Designing a minibinder against a SUMO-2-like protein from Rubiaceae

The target is small ubiquitin-related modifier 2-like isoform X2, from the plant family Rubiaceae. Proteins of this family are small, compact folds that cells attach to other proteins to change their behavior. The stretch used here may be one domain of the full protein.

Target sequence: MSANGGESTASIEMEKSKVTESTVAIKVTSQDGKETFFRIRRESQMKKLLIAYCQKFFLNYQTTRFFYEGDYFNHNKTPNELLKDA

The site combines greasy and positively charged surface. Two target strands, running roughly through Val24 to Ser30 and Thr64 to Tyr68, offer backbone for pairing. Near them lies a greasy patch formed by Val24, Ile26, Tyr68, Pro79, Leu82 and Leu83. A third strand, around Phe37 to Arg41, offers more backbone, and Lys16, Arg39, Arg41, Lys48 and Lys56 supply positive charge.

The binder is a minibinder, a small protein of 91 residues.

Starting binder sequence: QSKSSFSFFIPLDDDVYEDGNGEDAADGKYISIRAIPVMPLRPVMKELGGKPSKDEIMKTAKKRYPDYEILDVQKIDDENNEWVAIYRKKQ

This is the structural model for those sequences.
């Protein structure tokens, strides 16, 4: 039995359809074109995802800009707020 | 072990998951974000003083950071006249 995080992963596999229903899909594209796909809960601020992205790729959140449709946006917005302001 | 299946959602936070299979699966509703590292230009703004034009900021940024290709400079805060550079490493 693997000791490394297996229980949490197995629980997430059983919850996949619930995650899809309660979240919004987000694609983040790096400057060099690498695409990474995420989901974030509908009621959460985009900031949570942006920080998680920076942590994953060893970026400094304070010196990374995030653009939606060519414009910067308030990181305190939820996914639905961002889609409305497009 | 193999990650050939990307159908799993891997939790990164209580509210955030990584989706290995999520390329275009967000039919109809998804958010596409570009993540671009920037260089704060406070040293450039201090060197220039006053209210420099975008062209002056661009020229000074290029001179100050010769190891980088400065692609653009942008004001990110009108109230404090804060600027950043978008850049990439030179080959």
């Amino acid at each position: 039995m693997s000791a490394n995080g297996g229980e949490s992963t197995a629980s997430i596999e059983m919850e996949k359809s619930k995650v899809t229903e309660s979240t919004v899909a987000i694609k983040v594209t790096s400057q060099d074109g690498k695409e990474t796909f995420f989901r974030i809960r509908r009621e959460s601020q985009m900031k949570k995802l942006l920080i998680a992205y920076c942590q994953k790729f060893f970026l400094n959140y304070q010196t990374t800009r995030f653009f939606y449709e060519g414009d910067y946006f308030n990181h305190n917005k939820t996914p639905n707020e961002l889609l409305k302001d497009a | 072990q193999s990650k050939s299946s990307f159908s799993f959602f891997i939790p990164l936070d209580d509210d955030v998951y990584e989706d290995g299979n999520g390329e275009d699966a967000a039919d109809g509703k998804y958010i596409s974000i570009r993540a671009i590292p920037v260089m704060p230009l406070r040293p450039v703004m201090k060197e220039l003083g006053g209210k420099p034009s975008k062209d002056e900021i661009m020229k000074t940024a290029k001179k100050r950071y010769p190891d980088y290709e400065i692609l653009d400079v942008q004001k990110i805060d009108d109230e404090n006249n804060e600027w950043v550079a978008i850049y990439r490493k030179k080959q």

In the starting model, the binder's third strand, Ile31 to Val38, paired with both of the first two target strands. Its second strand, around Tyr17 and Asp19, paired with the target's Arg39 and Phe37. Binder residues Asp15 and Glu18 formed salt bridges with the target's Lys48 and Lys56. Every structure and every outcome below was computed, not measured, so each statement about binding is a prediction. Each variant was built on the current lead, the best design up to that point.

For variant D15L + I31E + S32W, the predicted result was a large loss of affinity, and the lead stayed as it was. In the lead, loop residue Asp15 held the target's Lys48 and Arg41, while Ile31 on strand 3 sat in the greasy patch by Val24, Ile26 and Leu83. Neighboring Ser32 made only light contact. With all three changed, the model settled on no trustworthy arrangement. Losing a charge partner for Lys48 and placing a negative charge among greasy residues probably both hurt, but the mutations were not separated.

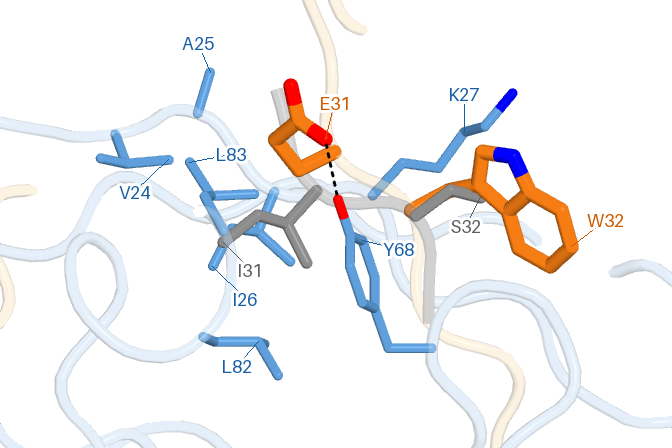
Close-up of I31E and S32W, with the old side chains in gray, the new ones in orange and the target's residues, including Val24, Ile26, Tyr68, Leu82 and Leu83, in blue. Only one of the repeated predictions is pictured each time, with dashes for its possible hydrogen bonds; some don't hold up in repeat predictions, and the text doesn't count them.

In the event of S7T + F9H + P40I, affinity for the target would probably decrease, so none of these mutations was carried forward. Ser7, in a loop, had used its backbone to hydrogen bond the target's Lys16, and Phe9 on strand 1 had rested against Lys16, Val19 and Arg39. Thr7 and His9 kept no steady contact, whereas Ile40 still touched Thr63. The smaller, more polar ring of histidine may suit position 9 less well than phenylalanine, though the variant cannot show how much each mutation mattered.

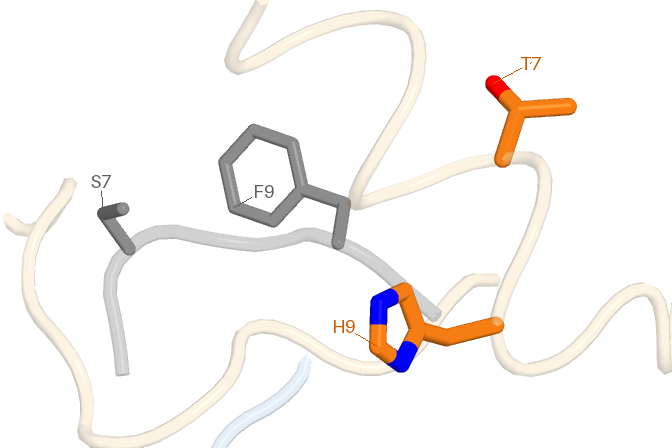
Close-up of F9H and S7T, with the old binder laid onto the new pose and no target residue close enough to be drawn.

Carrying S5L, the binder was predicted to bind about like the current lead, which was kept. Ser5 lies in the loop near the start of the chain and had no steady partner on the target. Leu5 gained contact with the target's Glu15 and Lys16. Both are charged, so a greasy side chain probably had little to gain from them.

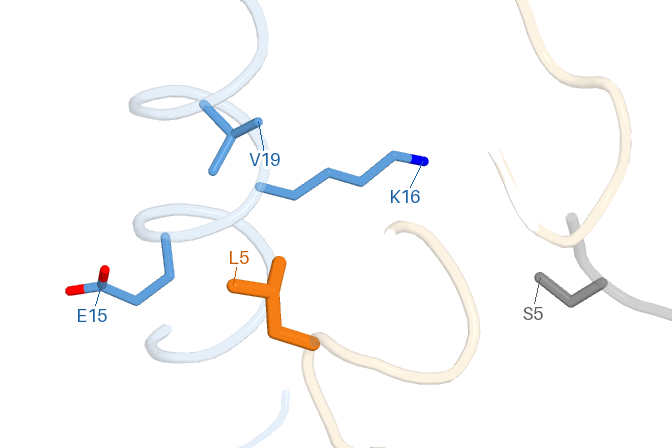
Close-up of S5L, with the old binder laid onto the new pose and the target's Glu15, Lys16 and Val19 drawn.

For variant S7N + D19L + I36G, the predicted result was a loss of affinity, and the lead was unchanged. Asn7 lost the backbone hydrogen bond to the target's Lys16. On strand 2, Leu19 kept its backbone pairing with Phe37 and even reached Phe38 and Arg39. On strand 3, Gly36 kept its backbone pairing with Arg65 but lost Ile36's contact with Phe67. Glycine has no side chain to cover that ring, a likely contributor, although the three mutations came together.

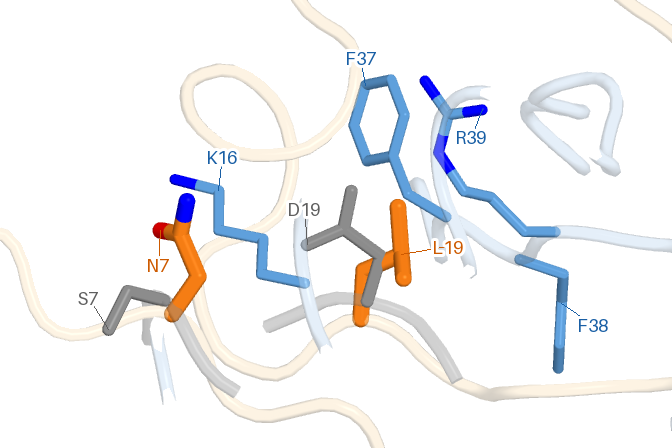
Close-up of D19L and S7N, with the target's Lys16, Phe37, Phe38 and Arg39 drawn.

In the event of F8I + L12F + I36A, affinity for the target would probably decrease, and the design went back to the lead. Residue 8 touched Lys16 only lightly before and after. On strand 1, Leu12 had sat against the target's Phe38 and Ala52; Phe12 kept Ala52, lost Phe38 and met Lys56 instead. Ala36 held its backbone pairing with Arg65 but no longer reached Phe67. The small alanine side chain may have left that ring poorly covered, but the loss cannot be assigned to one mutation.

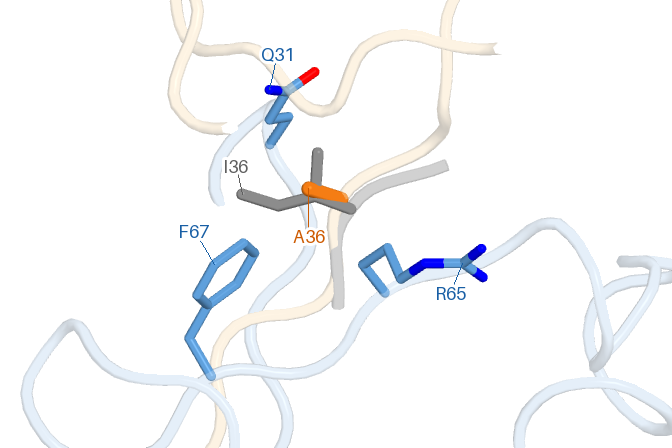
Close-up of I36A, with the target's Gln31, Arg65 and Phe67 drawn.

Carrying F9Y + Y17W + I36Y, the binder was predicted to bind better than the current lead, and all three mutations were carried forward. Tyr9 kept Phe9's contacts with the target's Lys16, Val19 and Arg39 and added Thr20. Trp17 exchanged Val19 for Thr23 and Arg41 while keeping its backbone pairing with Arg39. Tyr36 still covered Phe67 and also reached Gln31. Elsewhere, the binder's Asp24 formed a salt bridge with Arg39. Larger aromatic surface at positions 17 and 36 is a plausible reason for the gain, but the three mutations were never tested apart.

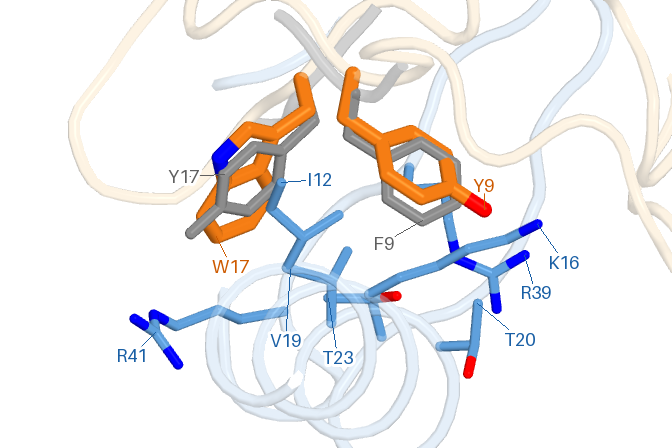
Close-up of Y17W and F9Y, with the target's Ile12, Lys16, Val19, Thr20, Thr23, Arg39 and Arg41 drawn.

For variant Y30K, the predicted result was a loss of affinity, and Tyr30 was retained. This loop residue had touched the target's Ala25, Lys27 and Phe37 and hydrogen bonded to Lys27. Lys30 kept only Ala25. Two positive charges repel, which probably makes lysine a poor neighbor for Lys27. This was a single mutation, so the predicted loss belongs to it.

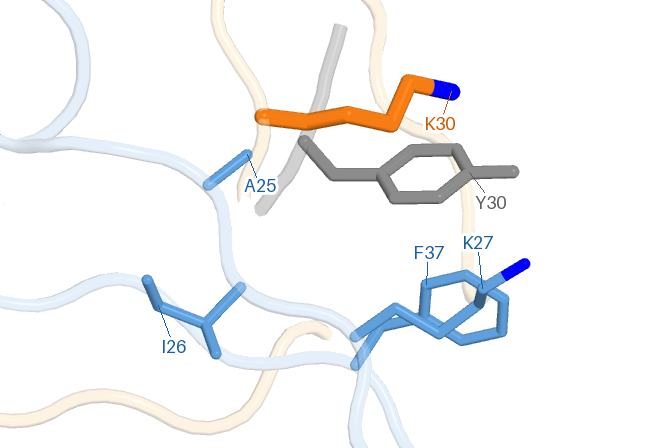
Close-up of Y30K, with the target's Ala25, Ile26, Lys27 and Phe37 drawn.

In the event of L12Y + R34S, affinity for the target would probably decrease, so both positions kept their earlier residues. Tyr12 touched the same target residues as Leu12, Phe38 and Ala52. Ser34, on strand 3, preserved the backbone pairing with Phe67. The changes appeared elsewhere: the binder's Tyr30 lost its hydrogen bond to Lys27, and Ile33 moved off Met46 and Phe66 toward Ile26. The direct contacts at the mutated positions do not explain the result.

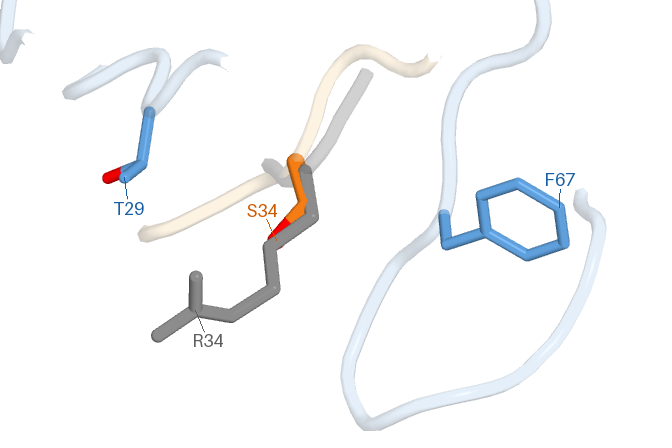
Close-up of R34S, with the target's Thr29 and Phe67 drawn.

Carrying Q74D, the binder was predicted to bind worse than the current lead, and Gln74 stayed. Gln74, on strand 4, had hydrogen bonded to the target's Arg65; Asp74 had no steady contact. Aspartate has the charge to attract arginine, but its side chain is shorter, and here it probably fell short. The hydrogen bond between the binder's Tyr30 and Lys27 also disappeared, so the loss may not be entirely local.

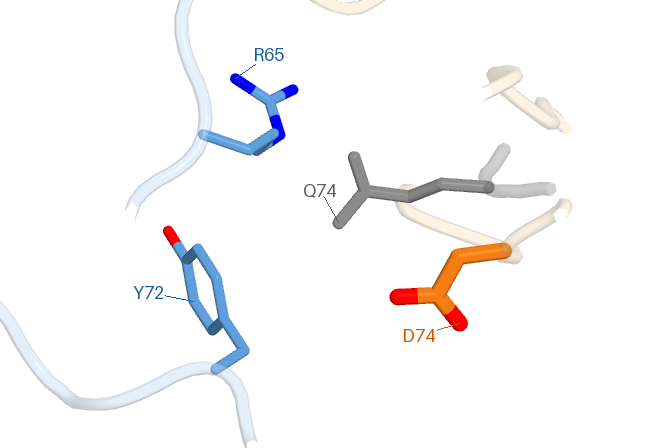
Close-up of Q74D, with the target's Arg65 and Tyr72 drawn.

For variant I33L + V38T, the predicted result was a gain in affinity, and both mutations joined the lead. Position 33, in the middle of strand 3, kept its backbone pairing with the target's Lys27 and Thr29. Leu33 gave up Met46 and Phe66, gained Ile26, and stayed against Val28, Tyr68 and Phe73. Thr38 kept Val38's backbone pairing with Thr63, and its side chain added a hydrogen bond to the Thr63 backbone. That polar contact may have helped, as may the new fit of Leu33; the pair was not split.

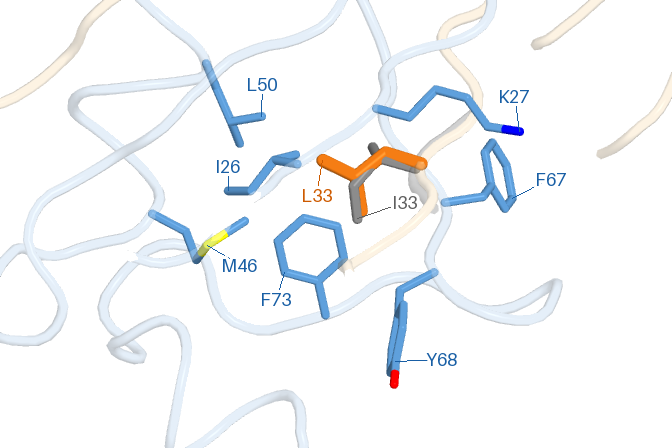
Close-up of I33L, with the target's Ile26, Lys27, Met46, Leu50, Phe67, Tyr68 and Phe73 drawn.

In the event of A25L, affinity for the target would probably stay put, and Ala25 was kept. This residue sits on the binder's first helix, against the target's Phe37. Leu25 kept that contact and added Lys27, while the binder's Glu18 lost touch with Thr36 and Phe38. The new contacts may simply have been offset by the lost ones.

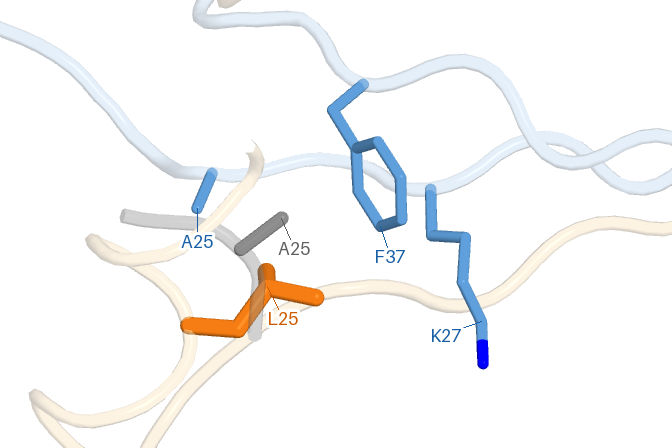
Close-up of A25L, with the target's Ala25, Lys27 and Phe37 drawn.

Carrying L33R, the binder was predicted to bind far worse than the current lead, which kept Leu33. That leucine had lain against the target's Ile26, Val28, Tyr68 and Phe73. With arginine there, the model no longer gave a dependable placement of the binder. A positive charge is probably costly to bury among such greasy and aromatic neighbors. Because this was the only mutation, the large predicted loss can be assigned to it.

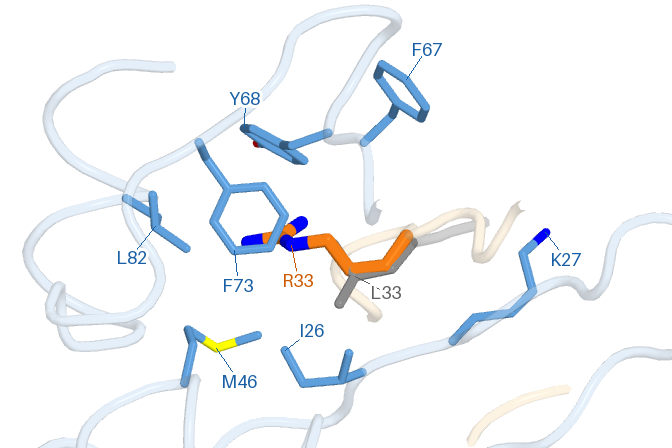
Close-up of L33R, with the target's Ile26, Lys27, Met46, Phe67, Tyr68, Phe73 and Leu82 drawn.

For variant G22I + V84Q, the predicted result was parity, and neither mutation was adopted. Gly22, in a loop, had only brushed the target's Phe37, and Ile22 made no steady contact. On strand 5, residue 84 stayed at the margin of Arg65 either way. The salt bridge between the binder's Asp24 and Arg39 was lost, while the binder's Ile86 gained Tyr72. With so little contact at either position, a small effect is unsurprising.

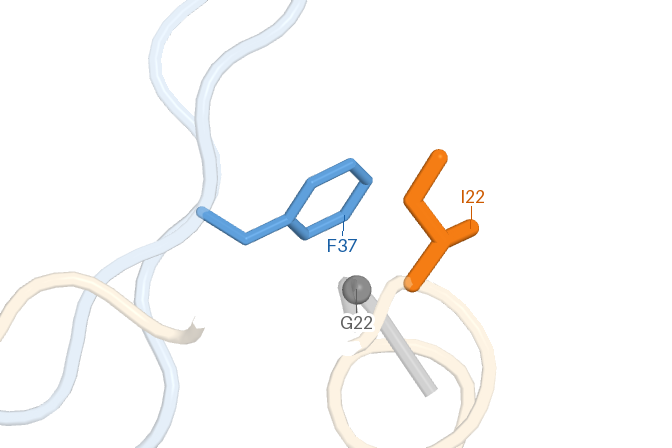
Close-up of G22I, with the target's Phe37 drawn.

In the event of R34K + I76T, affinity for the target would probably decrease, and the lead was left alone. Arg34 had touched the target's Thr29 as well as pairing through its backbone with Phe67. Lys34 kept the pairing but lost Thr29. On strand 4, residue 76 made only marginal contact with Arg65 before and after. The lost Thr29 contact may matter, but the paired mutations leave that uncertain.

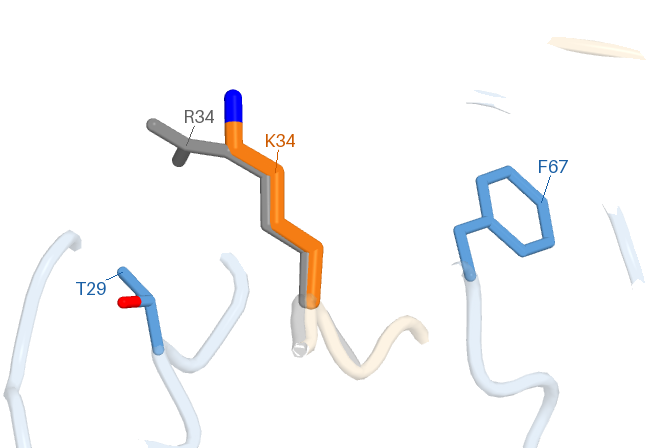
Close-up of R34K, with the target's Thr29 and Phe67 drawn.

Carrying V84E, the binder was predicted to bind worse than the current lead, so Val84 remained. Glu84 formed a salt bridge with the target's Arg65, which Val84 had barely met. On paper, that is an added attraction. The contacts do not explain the predicted loss, a reminder that a new salt bridge does not guarantee a better design.

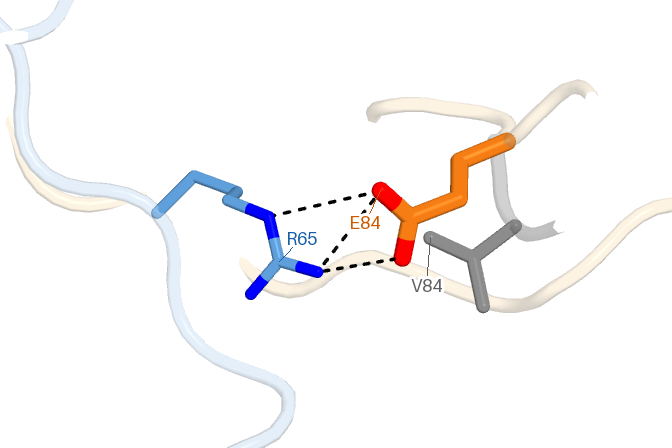
Close-up of V84E, with the target's Arg65 drawn.

For variant D19P + T38I + D72A, the predicted result was a large loss of affinity, and all three mutations were dropped. Pro19 still touched the target's Phe37 but lost the backbone pairing with it. Ile38 kept its backbone pairing with Thr63 but lost the side-chain hydrogen bond. Ala72, on strand 4, lost Asp72's hydrogen bond to Tyr72. Proline lacks the backbone hydrogen that strand pairing often uses, so it probably contributed, though its share is unknown.

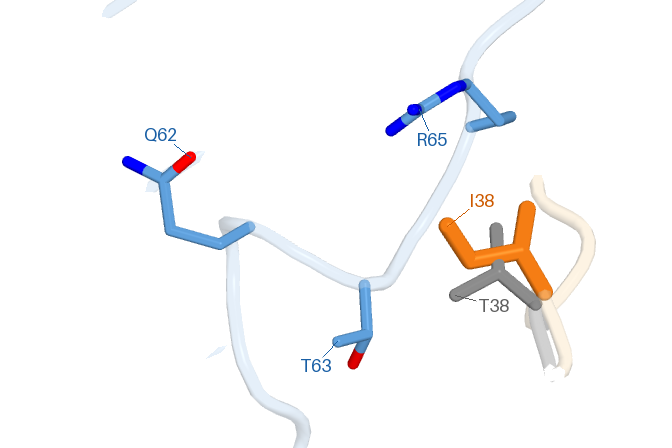
Close-up of T38I, with the target's Gln62, Thr63 and Arg65 drawn.

In the event of A25E + Y36K, affinity for the target would probably decrease by a large margin, and the lead held. Glu25 formed a salt bridge with the target's Lys16 but lost Ala25's contact with Phe37. Lys36 kept its backbone pairing with Arg65 and some contact with Phe67, but no longer reached Gln31. The binder's Asp24 also lost its salt bridge with Arg39. Trading an aromatic ring for a charged chain beside Phe67 may have hurt, but the two mutations cannot be separated.

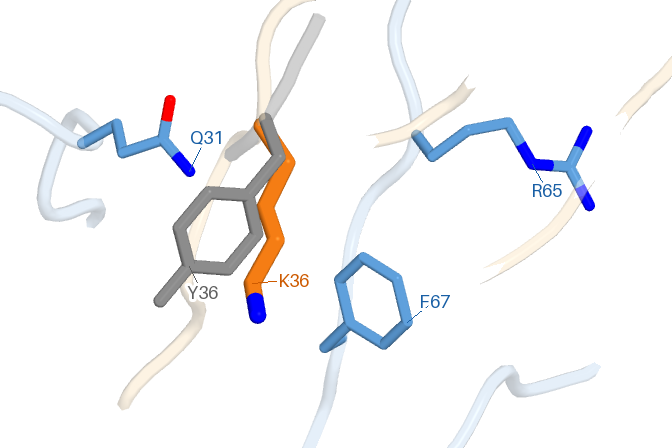
Close-up of Y36K, with the target's Gln31, Arg65 and Phe67 drawn.

Carrying D14K, the binder was predicted to bind better than the current lead, and Lys14 was carried forward. This loop residue only grazed the target's Arg41, both before and after. Elsewhere, the binder's Tyr9 gained a hydrogen bond to Thr20 and Trp17 touched Val19, but the same changes had accompanied A25L without a predicted gain. The contacts therefore do not explain the improvement, which is surprising for a lysine placed near positive charge.

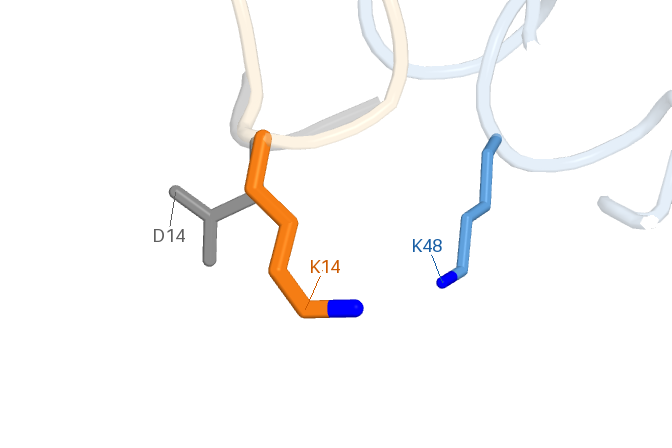
Close-up of D14K, with the target's Lys48 drawn.

This variant was the overall best. It combines F9Y, D14K, Y17W, I33L, I36Y and V38T, and was predicted to bind far better than the starting design.

Final binder sequence: QSKSSFSFYIPLDKDVWEDGNGEDAADGKYISLRAYPTMPLRPVMKELGGKPSKDEIMKTAKKRYPDYEILDVQKIDDENNEWVAIYRKKQ

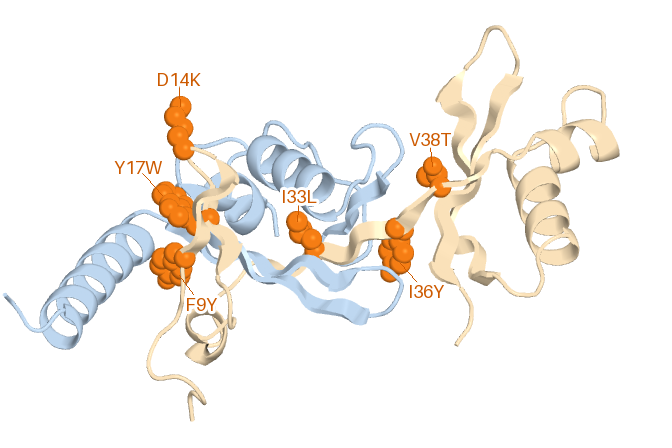
The whole final complex, with the target in pale blue, the binder in pale orange and the side chains that differ from the start as orange spheres.

Taken together, the predictions favor a binder whose third strand pairs with both neighboring target strands and fills the greasy surface between them. Position 31 appears to want a greasy side chain such as isoleucine, near Val24, Ile26 and Leu83. Position 33 calls for leucine or isoleucine, with leucine part of the better pair; arginine there was strongly disfavored on its own. At position 36, a large aromatic residue looks best beside Phe67, since glycine, alanine and lysine all appeared in losing variants, though always with companions. Threonine at 38 can add a hydrogen bond to the Thr63 backbone, and arginine at 34 seems worth keeping, with the same caution about companions.

Around this core, the predictions favor tyrosine at 9 and tryptophan at 17, credited only as part of a group. Tyrosine at 30 and glutamine at 74 have firmer support, because changing either alone brought a predicted loss. Asp15 and Glu18 offer negative charge to Lys48 and Lys56, and Asp19 pairs through its backbone with Phe37, so proline is a risky choice there. Lysine at 14 was favored on its own, for reasons the contacts do not reveal.

The main things to avoid are charge in the greasy center, lysine facing Lys27, and side chains too short to reach Arg65 from position 74. Added contact is not enough by itself: leucine at 5 or 25 brought no predicted gain, and glutamate at 84 brought a predicted loss despite its new salt bridge.